The site on this target, the ascorbate-specific PTS system EIIA component from Anaerostipes, posed a problem of mixed chemistry. Nonpolar leucine, methionine, alanine and phenylalanine side chains lay among histidines, glutamates and lysines, so a binder had to cover greasy surface without burying polar groups unpaired. All structures and binding effects described here were computed, and none was measured.

Target sequence: MICAEILEEVSEYTQAIRKSCEILERYGMVTGEYYRGIIDNIGEYGGYFYLGEGVCMPHAKPETGVLSTGLCIIKLNTPVDFEGKKVRIFFTLAARDEAAHFVLMKQIAEICSKKQSLKKMLECRSSEEMLMMMEEEQ

Starting minibinder, 89 residues: QIKILLRQLRRALSKMRKKPEGADPSDLWMLRNMFFIFAIEAWREIEEEAEEEGEDDTEDARELIEEIEEILDEFWEAYLELLEELRAR

The binder initially laid helix 2 across the site. W29 sat against a patch including target Y45, Y48 and H59, while F36 and I40 met target A109, and R44 hydrogen-bonded to the target backbone. From helix 3, W76, Y79 and L83 gathered around target E98. Each variant was built from the best design so far, the incumbent, and compared with it.

## Variant 1: F36I

Against the target, the F36I form was predicted to perform worse than the starting design, which remained the incumbent. F36 had rested on target M105 and A109, and the variant could not be placed with confidence. The shorter, β-branched isoleucine may have covered this nonpolar patch less well than a flat ring.

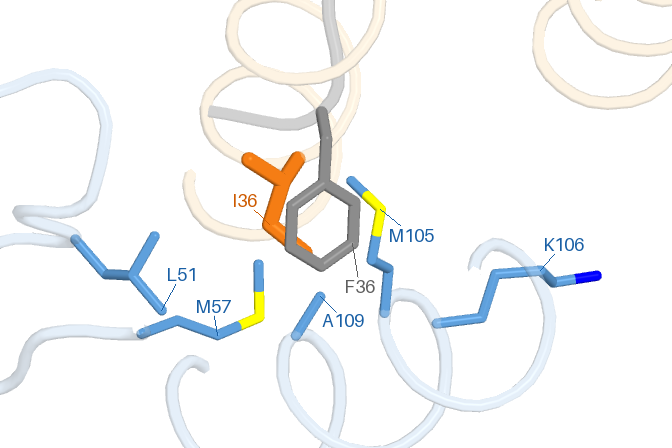
F36I near target L51, M105 and A109, with the old side chain in gray, the new one in orange and target residues in blue. In every panel, a dashed line is a polar contact in that particular model; the text goes by what most predictions agree on, which may be fewer bonds.

## Variant 2: S26F/F36Y/Y79R

With S26F/F36Y/Y79R in place, the incumbent remained the better predicted binder. S26 had hydrogen-bonded to target K61, and Y79 to target E98. Phenylalanine lacked serine's hydroxyl, while Y36 added one to a ring that had faced nonpolar surface. Either could have been costly, but no reliable complex emerged and the effects could not be separated.

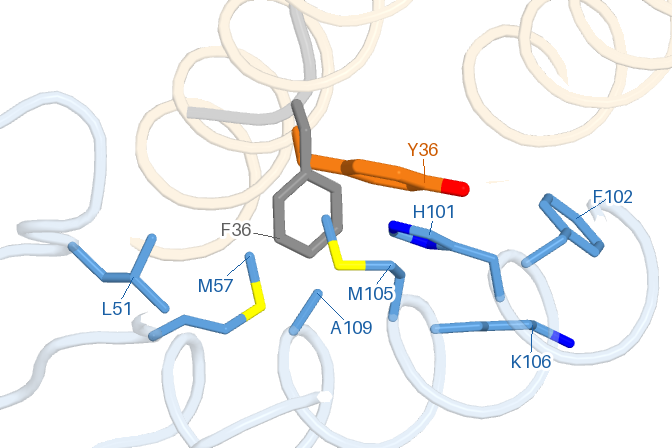
F36Y amid target L51, M57, F102, M105 and A109.

## Variant 3: R44Y/E51M

Per the model, R44Y/E51M probably impaired recognition of the target, and it was dropped. Its binding geometry was uncertain. R44 had hydrogen-bonded to the backbone of target L51 and C112, whereas binder E51 had no lasting contact. Suspicion therefore fell on R44Y, since tyrosine could hardly reproduce arginine's spread of hydrogen-bond donors.

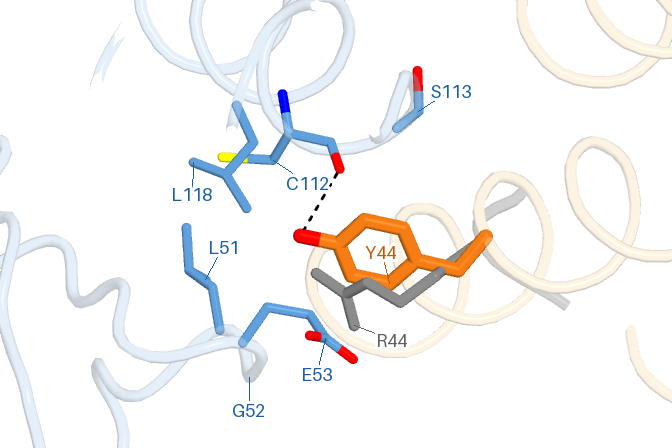
R44Y beside target L51, E53 and C112.

## Variant 4: I40L/R44E/E48V

With I40L/R44E/E48V, the binder was expected to bind worse, so the incumbent stayed. I40 had touched target L51 and A109, and E48 had lain by target E53 and K115. The new contacts could not be trusted, but a carboxylate at position 44 could not donate arginine's hydrogen bonds, which offered one plausible explanation.

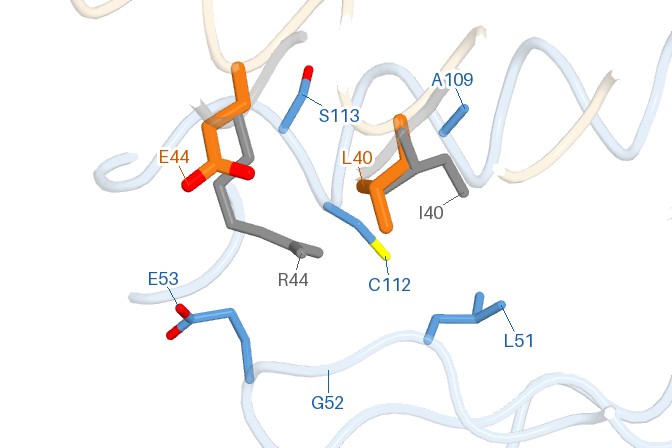
R44E and I40L with target L51, E53, A109 and C112.

## Variant 5: R32L

The R32L form performed about on a par with the incumbent in the prediction and was not adopted. R32 had formed a salt bridge with target E98 and leaned on target H101, whereas leucine only grazed target M105. Binder R87 picked up a salt bridge to target E98, perhaps compensating. Meanwhile, W29 lost touch with target N41 and Y45, and W43 exchanged target E110 for A109.

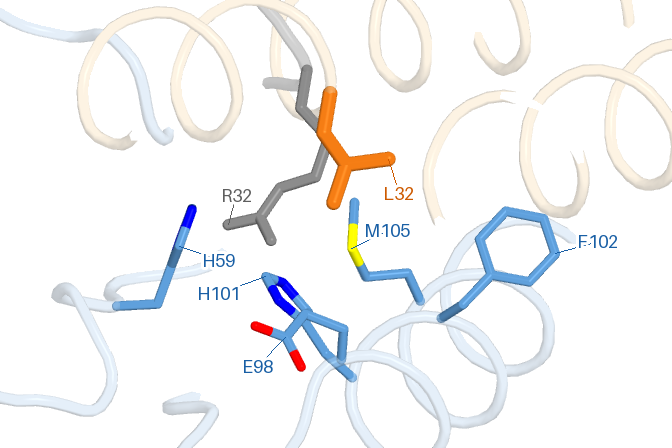
R32L near target E98, H101 and M105.

## Variant 6: E66A/W76A

Once E66A/W76A went in, the incumbent was outperformed as a predicted binder, and both substitutions were kept. Position 66 made no steady target contact in either form. W76 had spanned target E98, A99 and F102, and alanine retained only the last. However, binder R32 and F75 now also reached target F102, and F36 reached target L51. Removing the bulky indole may have let its neighbours settle closer, although W76A was not tested alone.

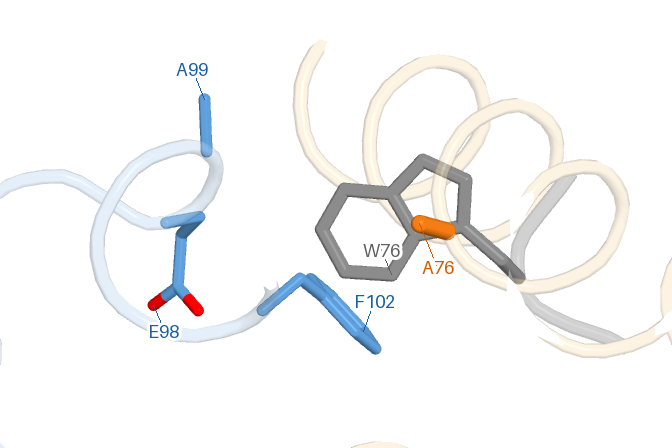
W76A opposite target E98, A99 and F102.

## Variant 7: A76P/L80Y

According to the model, A76P/L80Y probably impaired recognition severely, and it was discarded. A76 had contacted target F102, and L80 had contacted target E98 and A99. No dependable arrangement was found for the variant. Proline, lacking a backbone amide hydrogen, may have distorted helix 3, and tyrosine may have fitted poorly in leucine's place.

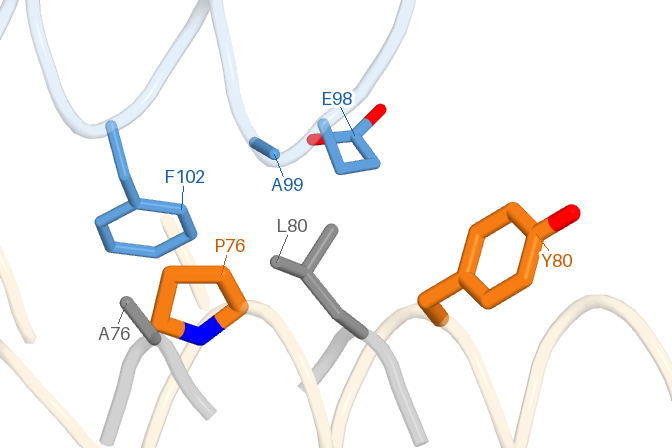
L80Y and A76P beside target E98, A99 and F102.

## Variant 8: S26P/R32S/E48D

Making S26P/R32S/E48D weakened predicted binding, and the incumbent stood. Proline gave up the hydrogen bond to target K61. Serine merely brushed target F102, where arginine had engaged target E98, H101, F102 and M105. Binder F36 also lost target L51. D48 did gain a salt bridge with target K115, but this apparently could not offset the combined losses.

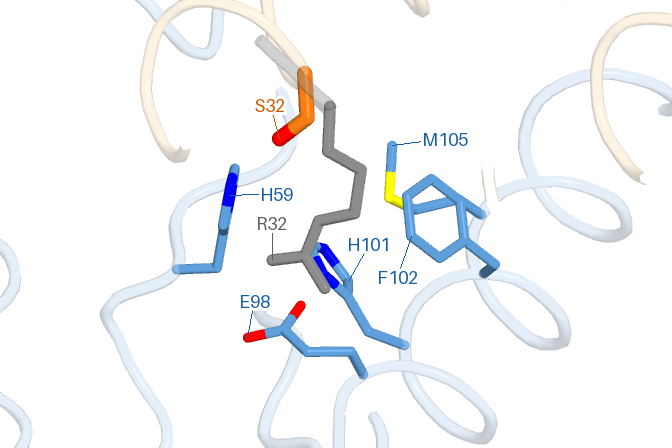
R32S among target E98, H101, F102 and M105.

## Variant 9: M30L/E47K

Against the target, the M30L/E47K form was computed to fare worse than the incumbent and was set aside. L30 preserved methionine's contact with target Y45. E47 had rested against target K114, but lysine only skimmed target S113, possibly because like charges repelled. Elsewhere, S26 lost its hydrogen bond to target K61, while R32 gained one to target H59 and E48 paired with target K115, so the cause remained unclear.

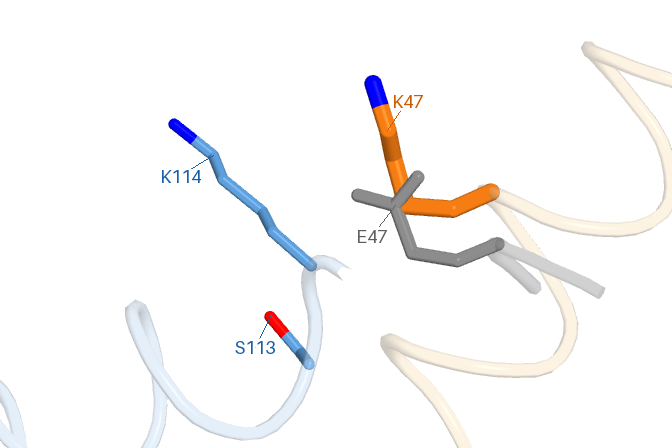
E47K next to target S113 and K114.

## Variant 10: E69R/L80Y/L83N

After E69R/L80Y/L83N, the incumbent was still the better binder in the model and was retained. R69 gained a salt bridge with target E110. However, Y80 kept only target E98 of leucine's partners, losing target A99, and N83 no longer held contact with target E98. The nonpolar packing along helix 3 may have been worth more than the added charge pair.

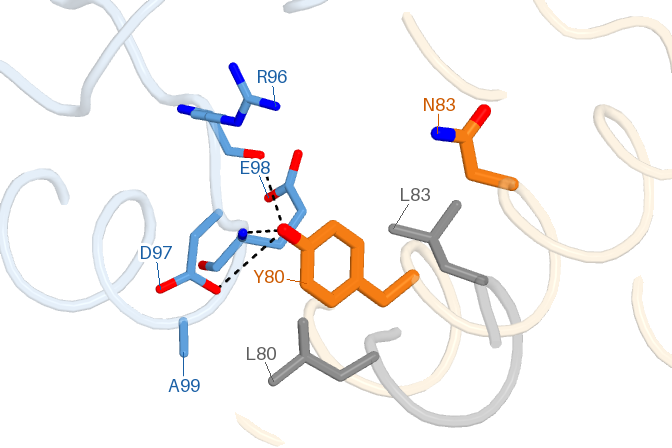
L80Y and L83N near target D97, E98 and A99.

## Variant 11: N33L

The model indicated that N33L probably impaired recognition, so asparagine stayed. N33 had hydrogen-bonded to target H59, whereas leucine simply lay against target Y48 and H59. The two side chains were similar in size, which suggested that the cost came from covering the histidine while removing its polar partner.

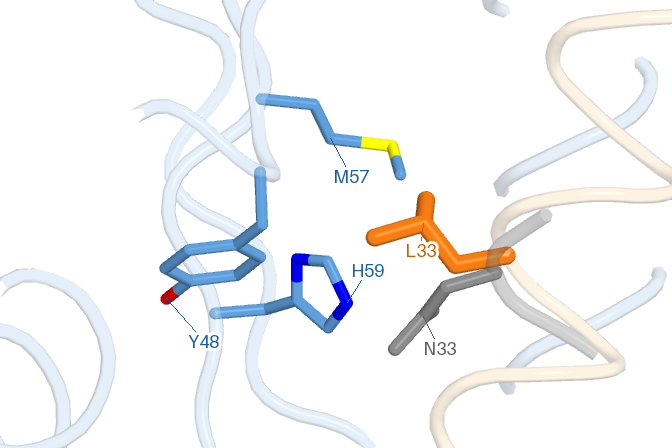
N33L with target Y48, M57 and H59.

## Variant 12: I40V/R44Y/Y79R

With I40V/R44Y/Y79R, the binder was predicted to bind far worse, and nothing was carried forward. No convincing complex was obtained. Valine shortened a side chain that had met target L51 and A109, and Y79R removed a ring that had rested on target E98 and F102. Loss of R44's bonds to the target backbone was again a suspect, though never an isolated one.

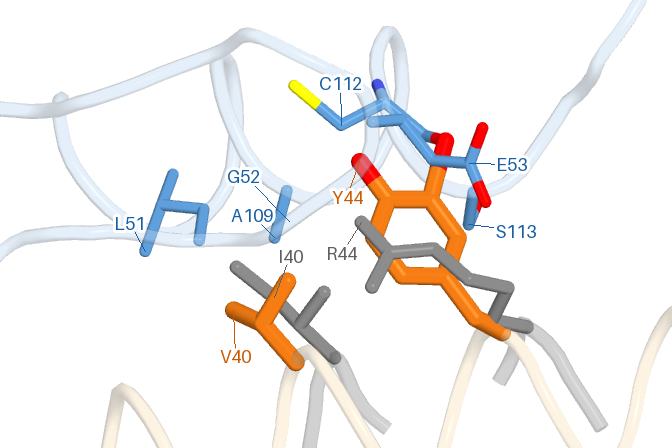
R44Y and I40V alongside target L51, E53, A109 and C112.

## Variant 13: L5R/G54E/L72A

The L5R/G54E/L72A form performed better against the target in the prediction and became the incumbent. Position 5, in helix 1, and position 54, in a loop, had no persistent target contact before or after. L72 had only grazed target K106, and alanine fell short of it, while R32 lost a hydrogen bond to target H101. These contacts did not explain the gain.

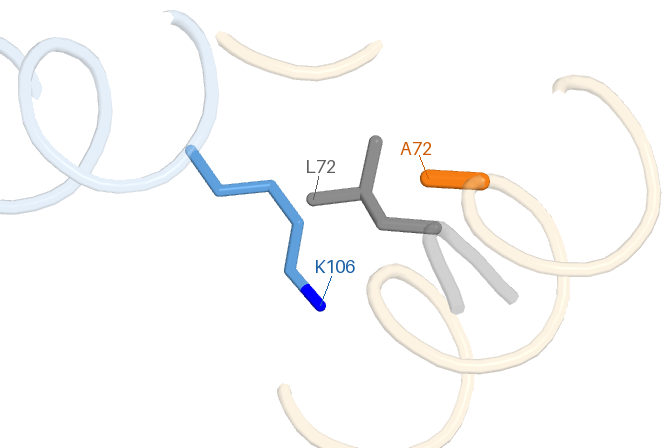
L72A near target K106.

## Variant 14: E47D/L83M

When E47D/L83M was introduced, the incumbent remained by far the better predicted binder. D47 traded glutamate's contact with target K114 for a hydrogen bond to the backbone of target K115. M83 scarcely reached target E98, against which leucine had sat, and binder D73 lost a salt bridge with target K106. This variant alone could not show which substitution was responsible.

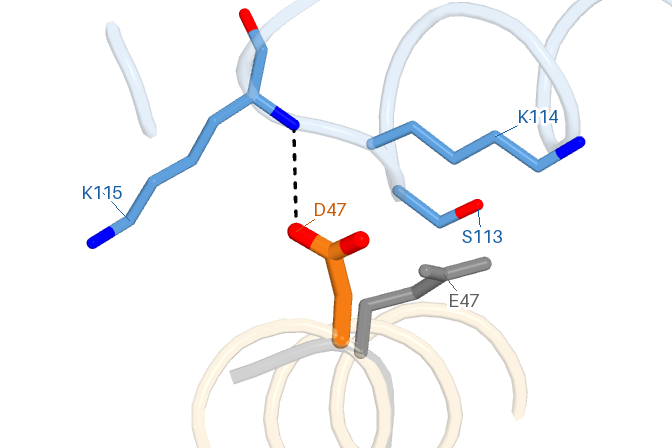
E47D beside target S113, K114 and K115.

## Variant 15: W29E/I40L/W43L

Per the model, W29E/I40L/W43L probably enhanced recognition, and all three substitutions were kept. L40 retained target L51 and A109 and added target C112 and S113. L43 kept only target S113. E29 gave up tryptophan's broad footprint, touching just target K61 and lying near the like charge of target E98. Binder R32 gained target M105, and D73 lost its salt bridge.

Leucine, branching farther from the backbone than isoleucine, may have fitted position 40 better, or shedding two indoles may have eased the seating of helix 2. No single substitution could be credited.

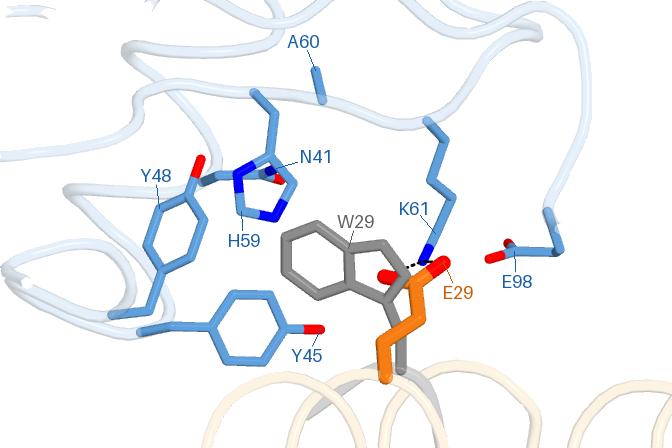
W29E among target Y45, Y48, H59, K61 and E98.

## Variant 16: E47D

With E47D alone, the binder was expected to bind better, and the substitution was kept. Aspartate maintained contact with target K114 and added a hydrogen bond to the backbone of target K115, although binder E48 lost touch with that residue. The shorter side chain probably positioned its carboxylate well for a backbone amide. This pointed to L83M as the liability in variant 14, with the caveat that the incumbent had changed in between.

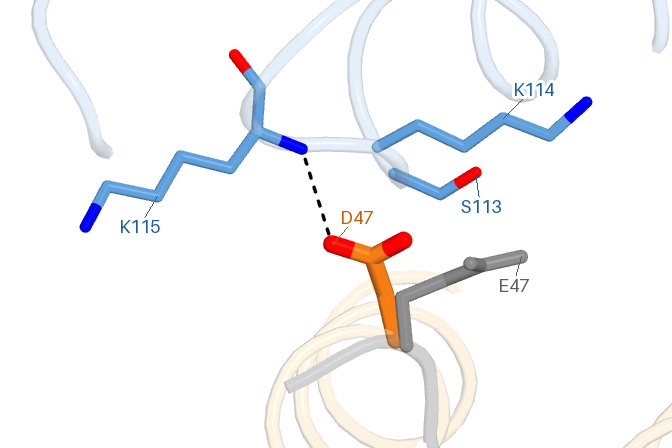
E47D with target S113, K114 and K115.

## The final design

Variant 16 was the best design overall and was predicted to bind far better than the start. It carried L5R/W29E/I40L/W43L/E47D/G54E/E66A/L72A/W76A.

Final sequence: QIKIRLRQLRRALSKMRKKPEGADPSDLEMLRNMFFIFALEALREIDEEAEEEEEDDTEDARELIAEIEEIADEFAEAYLELLEELRAR

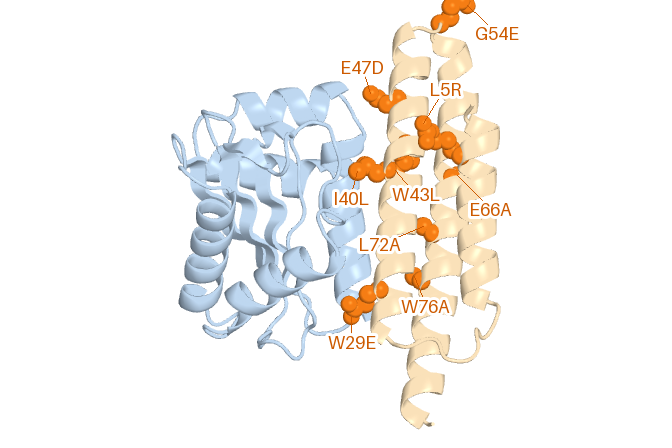
The whole final complex, with the target in pale blue, the binder in pale orange and side chains that differ from the start as orange spheres.

## What this target wanted from a binder

The predictions favored a nonpolar centre on helix 2, with phenylalanine at 36 over target L51, M57, M105 and A109, and leucine at 40 extending to target C112 and S113. Around it they favored well-placed polar groups: serine at 26 for target K61, asparagine at 33 for target H59, and arginine at 44 and aspartate at 47 for the target backbone. Arginine at 32 paired with target E98, although leucine was tolerated there in the starting design. On helix 3, F75, a small A76, Y79, L80 and L83 together covered target E98, A99 and F102.

Bulk was not required at 29, 43 or 76, where tryptophans gave way to smaller residues in improved variants. The clearest things to avoid were isoleucine at 36 and leucine at 33, each disfavored on its own. Combined substitutions argued, less directly, against replacing R44, S26, Y79, L80 or L83, and against lysine at 47 or proline at 76.